Target, a rhodanese domain-containing protein from Sphingomonas pokkalii: MLTLHNVLRLASEYFRPRARPVEELSIEEARLRLEQQGALVFDCNLAEDYARRHLPGARHVGIDPPSRAQLPADRGAVLIFYCSARFCLSSHMAAREAVRLGYHRVCVMPDGIRSWAAAGFPLWRVEEAETADMAVS

Starting binder, an 84-residue minibinder: RSPRPDYYELRRLYKELYREQRRLYYALEAIEDALSSENSSDSSDSSSSASAYKDRLYYKIYQYNYILYRLYEYYREYRRLLER

Co-folded model of the target and the binder:
Amino acid sequence: MLTLHNVLRLASEYFRPRARPVEELSIEEARLRLEQQGALVFDCNLAEDYARRHLPGARHVGIDPPSRAQLPADRGAVLIFYCSARFCLSSHMAAREAVRLGYHRVCVMPDGIRSWAAAGFPLWRVEEAETADMAVS
Amino acid sequence: RSPRPDYYELRRLYKELYREQRRLYYALEAIEDALSSENSSDSSDSSSSASAYKDRLYYKIYQYNYILYRLYEYYREYRRLLER
Repeated sequence: MLTLHNVLRLASEYFRPRARPVEELSIEEARLRLEQQGALVFDCNLAEDYARRHLPGARHVGIDPPSRAQLPADRGAVLIFYCSARFCLSSHMAAREAVRLGYHRVCVMPDGIRSWAAAGFPLWRVEEAETADMAVS
Repeated sequence: RSPRPDYYELRRLYKELYREQRRLYYALEAIEDALSSENSSDSSDSSSSASAYKDRLYYKIYQYNYILYRLYEYYREYRRLLER
């Protein structure tokens, strides 16, 4: 059974990670790109988190590297990746992979869904969907 | 060299570490809610203690990010090798 100790040992190699520069958007900038430029938004959270809430229209990438099948055919499309909160890396790693796959207008929203929710911006939420289903007494 | 036979165990651990990091994010969210409430009270010393705890949570999240980054790159490379 692998332990946290063994994972730390595997991570102790001399390689220093280098993220390629990817445009970082504030939540306000991301909202404008979604509303005015037809940007596509990708949720890089766990499947259970996505199922509870996500940005309206977000496509689920999850915590693994995205594949071409999950991304649009148009390599010029504006892509925005987000995850939970600042310092969560899955959105940055997914954006890095999208650049490697040939996409030219790749962005991250580093403040994540937590800041989006705190600002009162629209969210899809399972509680609201379940409330609508239970409209019958 | 071929990927190691412990791939599925590493997958399980990766997801568990990610869930633990999510738990830390929820704890941070709760602390920030409490600090907002406390601004309407006269307890400034508890604000300092909560700020220190918040800093420890950020440090833990940062430590987990390093491990998760390394595992993410491992899975990307592993998947690349499997694609023939």

The site combines the target's loop residues, including L46, I63, D64, P65 and F87, with helical ones such as D49, M93, E97 and R114. The binder faces it with two helices. All structures, and all gains, losses and ties in binding, are computed rather than measured. Mutations are always in the binder, and each mutant is compared with the parent, the best design so far.

## Mutant 1

Q: In helix 2, Y69 rests against the target's F15 and M93, while L17 and R70 have no steady partners. Does the binder attach better after L17M+Y69W+R70N?

A: No, it is predicted to attach far less well. No reliable pose emerges. Tryptophan may be too bulky at 69, but its effect is not isolated.

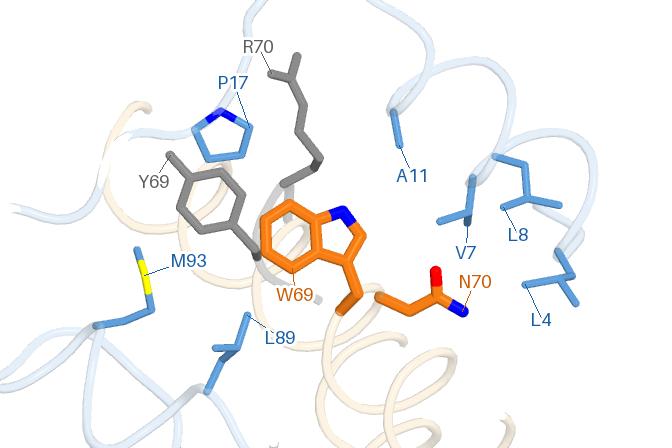
Y69W and R70N overlaid on the parent's pose near target L89 and M93, with old side chains gray, new ones orange and target residues blue. Here and below, any dashes link polar atoms that lie close in one sampled model; the text goes by what most predictions agree on, which may be fewer bonds.

## Mutant 2

Q: N65 hydrogen-bonds to the target's F87 backbone and touches L89; Y72 covers target I63, D64, P65 and M93. L28 and R70 are free. If we make L28E+N65K+R70S+Y72W, do we lose affinity?

A: Yes, predicted affinity falls. K65 loses the hydrogen bond, W72 keeps only target P65 and M93, and binder R79 releases the P65 backbone. The larger side chains may fit less snugly.

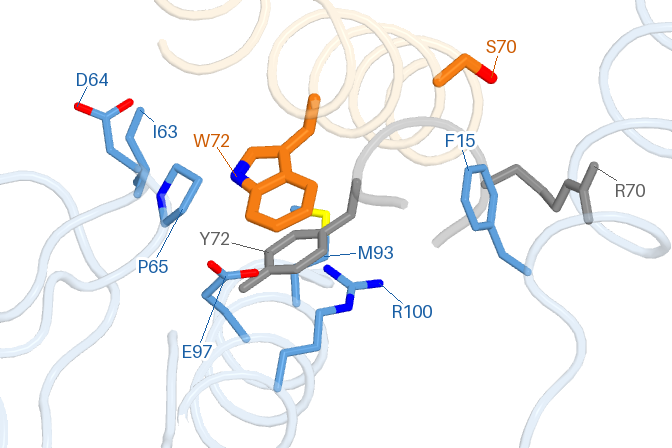
Y72W and R70S near target F15, P65 and M93.

## Mutant 3

Q: In helix 1, Y8 has no steady contact and E29 only grazes the target's R114. Does Y8D+E29Y help or harm binding?

A: It helps, in the prediction, and becomes the parent. Y29 hydrogen-bonds to target S84 and lies against A85 and R114. Binder L28 gains target F87, and binder D33 pairs with R114. D8 stays unengaged, so better coverage around 29 is the likelier cause.

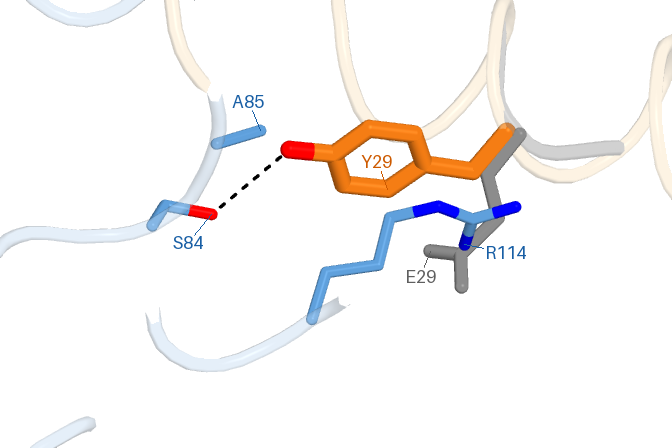
E29Y beside target S84, A85 and R114.

## Mutant 4

Q: In helix 2, Y62 leans on the target's F87, and K54 has no partner. What consequence does K54R+Y62D have for binding?

A: Essentially none is predicted, and the parent stays. Neither new residue holds the target, suggesting that the ring at 62 is dispensable.

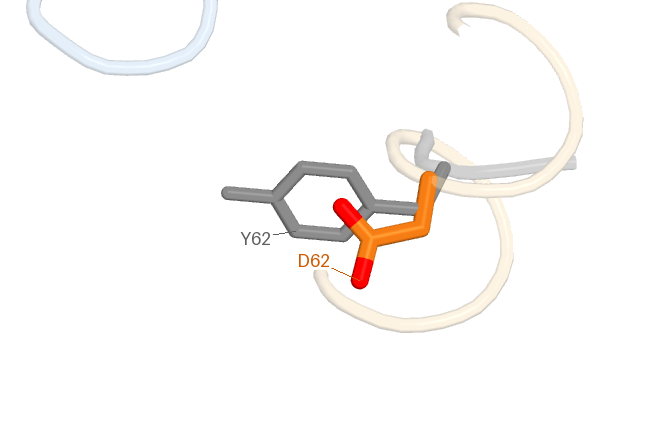
Y62D, with no target residue close enough to draw.

## Mutant 5

Q: Y14 grips the target's I63 and its backbone, Y29 meets S84, A85 and R114, Y69 meets M93 and R96, and R79 holds P65. Is Y14R+Y29R+Y69L+R79Q worth it?

A: Probably not; predicted binding drops sharply, with no dependable pose. Contacts along both helices are disturbed together, so no single mutation can be blamed.

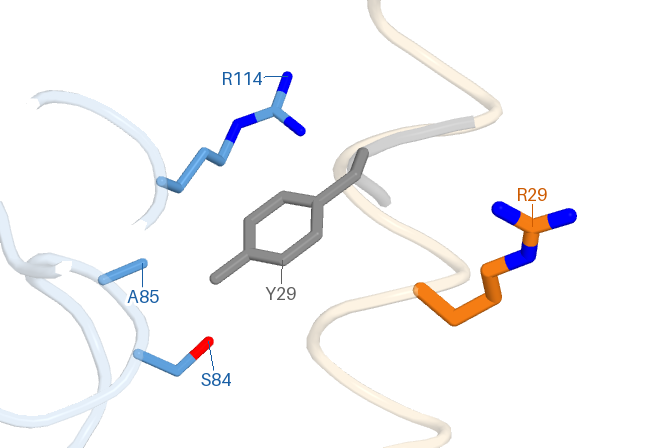
Y29R overlaid on the parent's pose near target S84, A85 and R114.

## Mutant 6

Q: R11 forms a salt bridge with the target's D64. Y58 touches target L4 and F87, and Y62 also touches F87. Does R11E+Y58H+Y62S make the binder attach better?

A: No, modelled attachment is far weaker. E11 puts a negative charge near target D64, H58 keeps only F87, and S62 loses contact. Since Y62 was already replaced without cost, charge repulsion is a leading suspect.

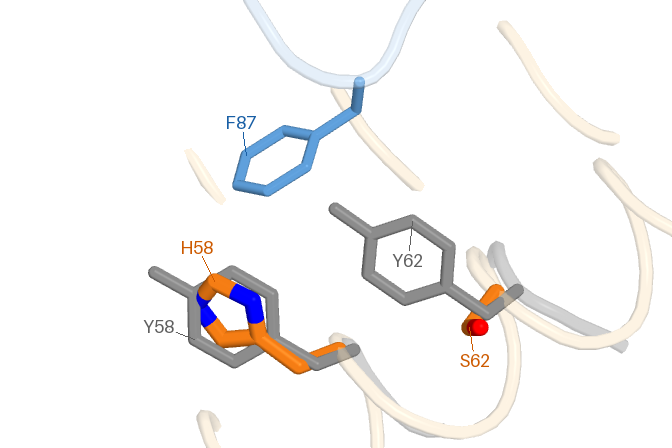
Y58H and Y62S near target F87.

## Mutant 7

Q: R11 pairs with the target's D64, Y26 brushes D49, and Y29 meets S84, A85 and R114. Y53 is free. Do we lose affinity with R11K+Y26I+Y29H+Y53E?

A: No, predicted affinity is about kept, and the parent stays. K11 merely brushes target D64 and I26 loses contact, but H29 hydrogen-bonds to R114. New contacts, including binder K15 on target I63, may compensate.

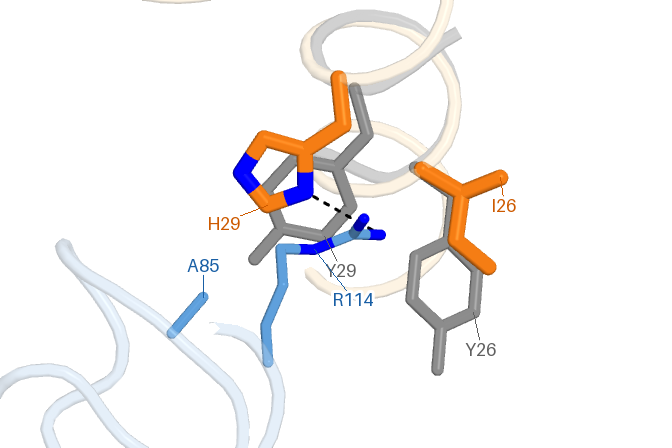
Y29H and Y26I near target A85 and R114.

## Mutant 8

Q: K15 grazes the target's I63, Y29 meets S84, A85 and R114, and Y62 touches F87. Does K15E+Y29R+Y62T help or harm?

A: Neither, really, by the prediction. E15 rests on target I63 and T62 loses contact. R29 lies against target R114 despite their like charges, and binder D33 loses its salt bridge there. The contacts do not clearly explain the tie, but Y29R alone seems unlikely to account for mutant 5.

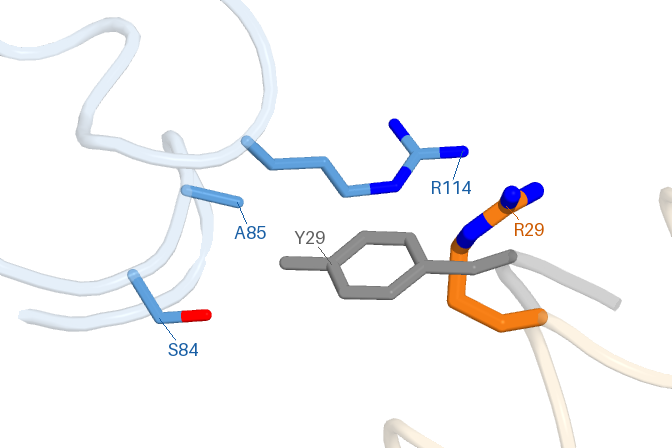
Y29R near target S84, A85 and R114.

## Mutant 9

Q: In helix 1, Y18 nestles against the target's L46 and I63 and hydrogen-bonds to S90; E32 pairs with target R114. What does Y18Q+E32D do to binding?

A: Predicted binding becomes far weaker, and no trustworthy pose remains. Glutamine probably cannot replace a ring between hydrophobic side chains, though the shorter aspartate may also struggle to reach target R114.

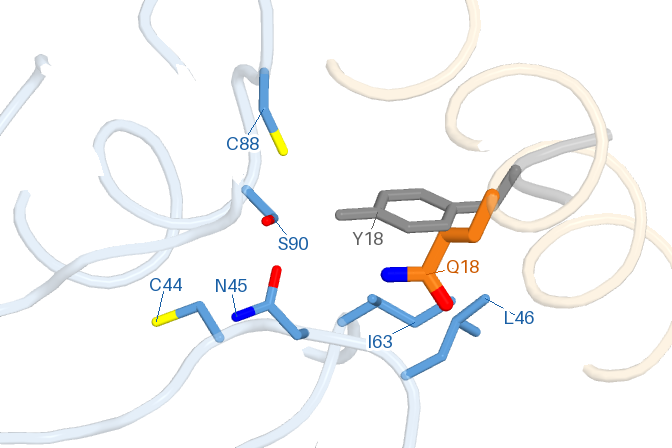
Y18Q overlaid on the parent's pose near target L46, I63 and S90.

## Mutant 10

Q: Y29 meets the target's S84, A85 and R114, while Y58 touches L4 and F87. Is Y29M+Y58E worth trying?

A: Probably not; binding is predicted to fall. The pose shifts, M29 keeps only target R114, and E58 loses contact. Other replacements at 29 have been tolerated, which points toward the charge introduced near hydrophobic target F87.

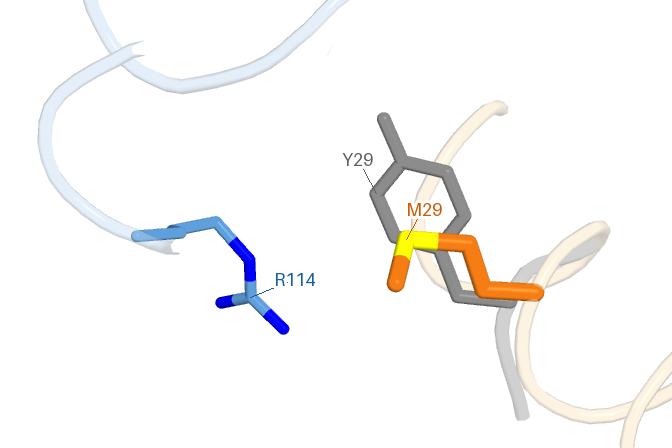
Y29M beside target R114.

## Mutant 11

Q: Y29 and Y58 retain those partners, and Y69 touches the target's M93 and hydrogen-bonds to R96. Does the binder attach better after Y29W+Y58W+Y69I?

A: No, about as before in the model, so the parent stays. W29 rests on target R114, W58 on F87, and I69 on L89 and M93. Nonpolar packing seems an adequate substitute for the tyrosines.

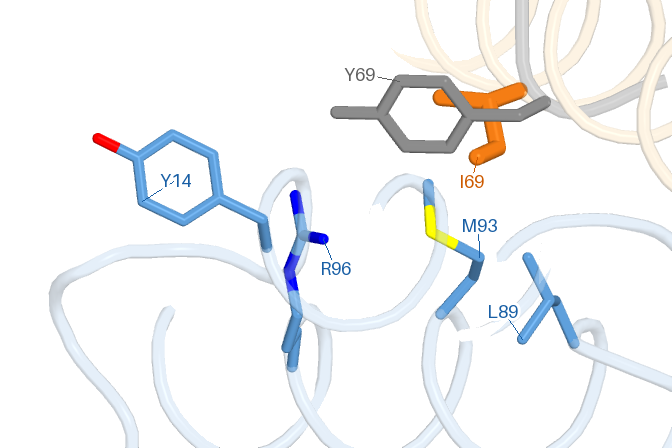
Y69I near target L89, M93 and R96.

## Mutant 12

Q: Y58 touches the target's L4 and F87, Y69 meets M93 and R96, and Y72 covers D64, P65 and M93, bonding to M93's backbone. R76 touches target P65 and pairs with E97 but sits near positive R100. Do we lose affinity with Y58I+Y69A+Y72F+R76A?

A: No, we gain predicted affinity, and this becomes the parent. I58 keeps target F87, A69 skims M93, F72 preserves the packing without the hydrogen bond, and A76 rests on P65. Binder R80 takes over the E97 bridge, though it too lies near R100. Smaller side chains may seat helix 2 better; the credit cannot be divided.

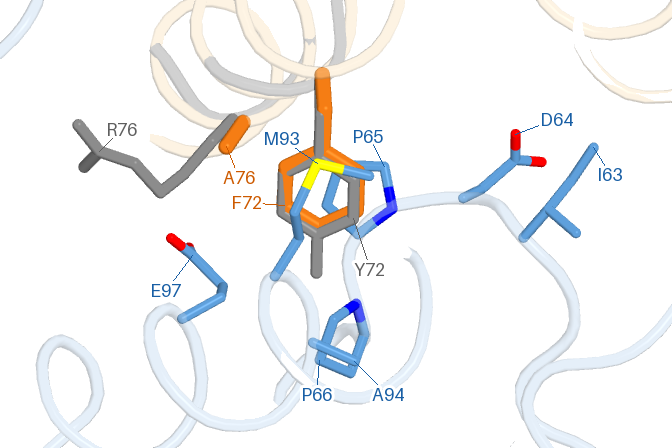
Y72F and R76A near target P65, M93 and E97.

## Mutant 13

Q: I58 touches the target's F87, L68 and A69 skim M93, and E73 touches F15 and pairs with R100. Does I58A+L68M+A69N+E73W help or harm?

A: It harms predicted binding greatly. A58 loses contact, N69 presses on target M93, and W73 lies on R96 and E97 without the salt bridge. Losing that bridge, or placing a polar amide against methionine, could be responsible.

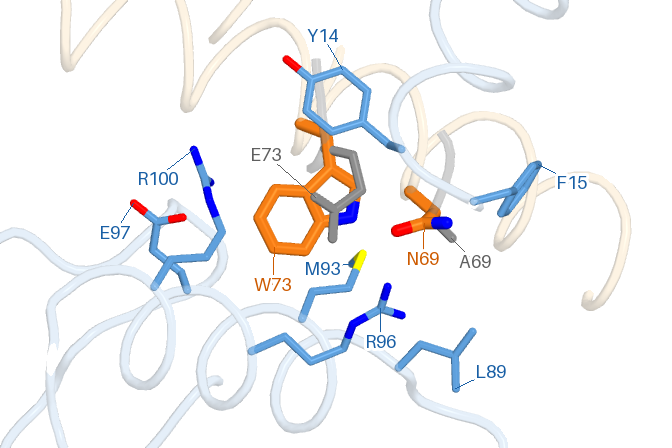
E73W and A69N near target M93, R96, E97 and R100.

## Mutant 14

Q: Late in helix 2, R80 pairs with the target's E97, close to R100. D45 and K54 are free. What consequence does D45G+K54R+R80D have?

A: Binding is predicted to weaken. None of the new residues holds the target. K54R was tolerated earlier, so the lost bridge is a plausible cause, although glycine may also loosen the helix.

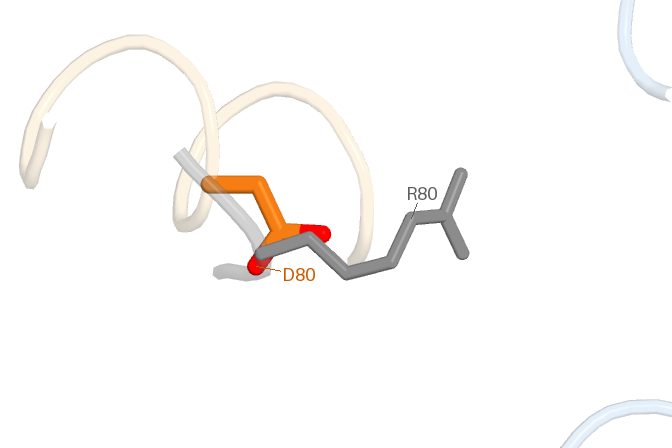
R80D, with no target residue close enough to draw.

## Mutant 15

Q: L10 touches the target's V7, R22 touches L46 and pairs with D49, E77 grazes target Y14, and R80 pairs with E97. Is L10N+R22E+E77Q+R80E worth it?

A: Probably not; a large loss of binding is predicted. The pose shifts, and N10 and Q77 have no partners. E22 bonds to target S84 but sits near negative D49, while E80 switches to R100. The new pairings apparently cannot offset repulsion and lost packing.

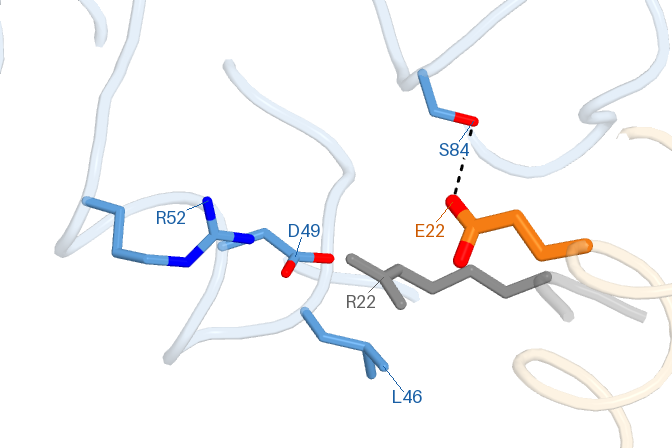
R22E near target L46, D49, R52 and S84.

## Mutant 16

Q: R11 pairs with the target's D64, R22 meets L46 and D49, and Y66 is free. Does the binder attach better after R11K+R22H+Y66G?

A: Yes, it is predicted to attach better and becomes the parent. H22 keeps target L46 and hydrogen-bonds to D49; K11 and G66 make no steady contact. Binder Y26 and Y75 gain hydrogen bonds to target D49 and D64, while binder Y29 reaches F87 and I58 leaves it. Compact histidine may allow closer seating, though no mutant tests it alone.

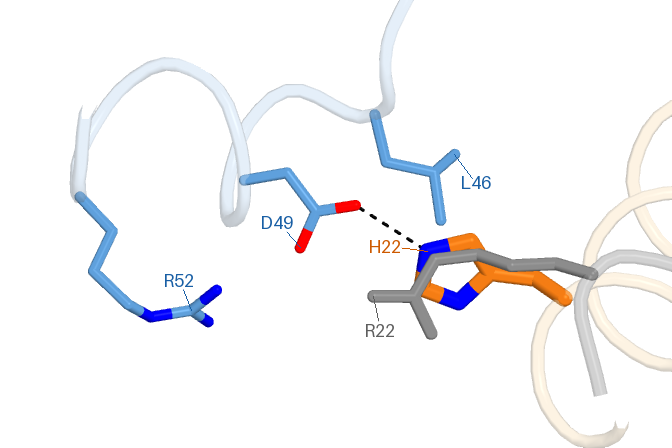
R22H near target L46, D49 and R52.

## Mutant 17

Q: Y25 lies on the target's F87 and C88, Y26 hydrogen-bonds to D49, and S41 is in a free loop. If we make Y25L+Y26L+S41A, do we lose affinity?

A: No, predicted affinity is about kept, and the parent stays. The pose shifts, with L25 retaining both partners and L26 losing contact. Nonpolar bulk seems sufficient at 25, and binder Y18's regained bond to target S90 may offset the loss.

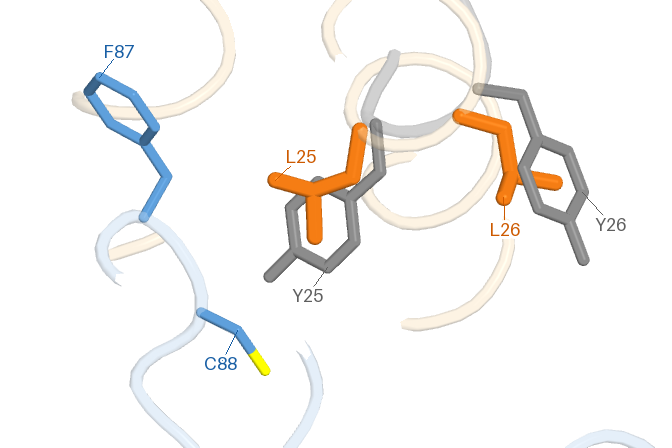
Y25L and Y26L near target F87 and C88.

## What the target wants

The best design is mutant 16, predicted to bind far better than the start through a confidently modelled interface. It carries Y8D+E29Y, Y58I+Y69A+Y72F+R76A and R11K+R22H+Y66G.

Final binder: RSPRPDYDELKRLYKELYREQHRLYYALYAIEDALSSENSSDSSDSSSSASAYKDRLIYKIYQYNGILARLFEYYAEYRRLLER

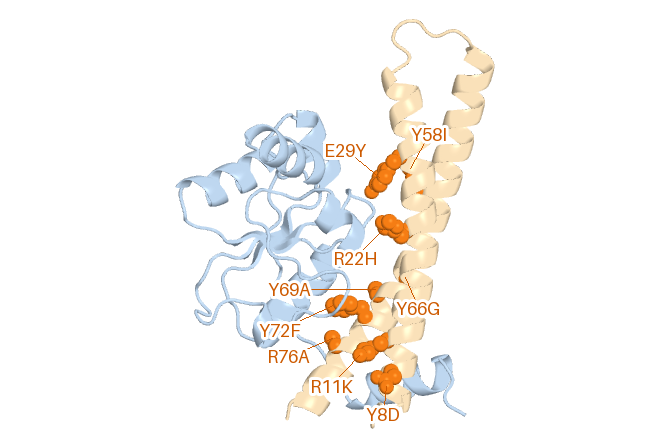
The final complex, with the target pale blue, the binder pale orange and side chains that differ from the start as orange spheres.

The predictions favor keeping binder Y14 and Y18 against the target's I63 and L46, and surrounding target F87 with nonpolar side chains at binder 25, 28 and 61, with N65 bonding to its backbone. Binder 29 suits tyrosine but accepts other large residues, and 62 is permissive. Over target P65 and M93, the favored combination is F72 with small residues at 69 and 76, alongside Y75 and R79.

Around this packing, the predictions favor complementary polar groups: binder K15 and Y75 for target D64, R19 for E48, H22 for D49, R80 for E97, and E32 and D33 for R114. They disfavor acidic residues at binder 11, 22, 58 and 80, tryptophan at 69, 72 or 73, and giving up the rings at 14 or 18. Each warning comes from mutations made together, so it is an inference.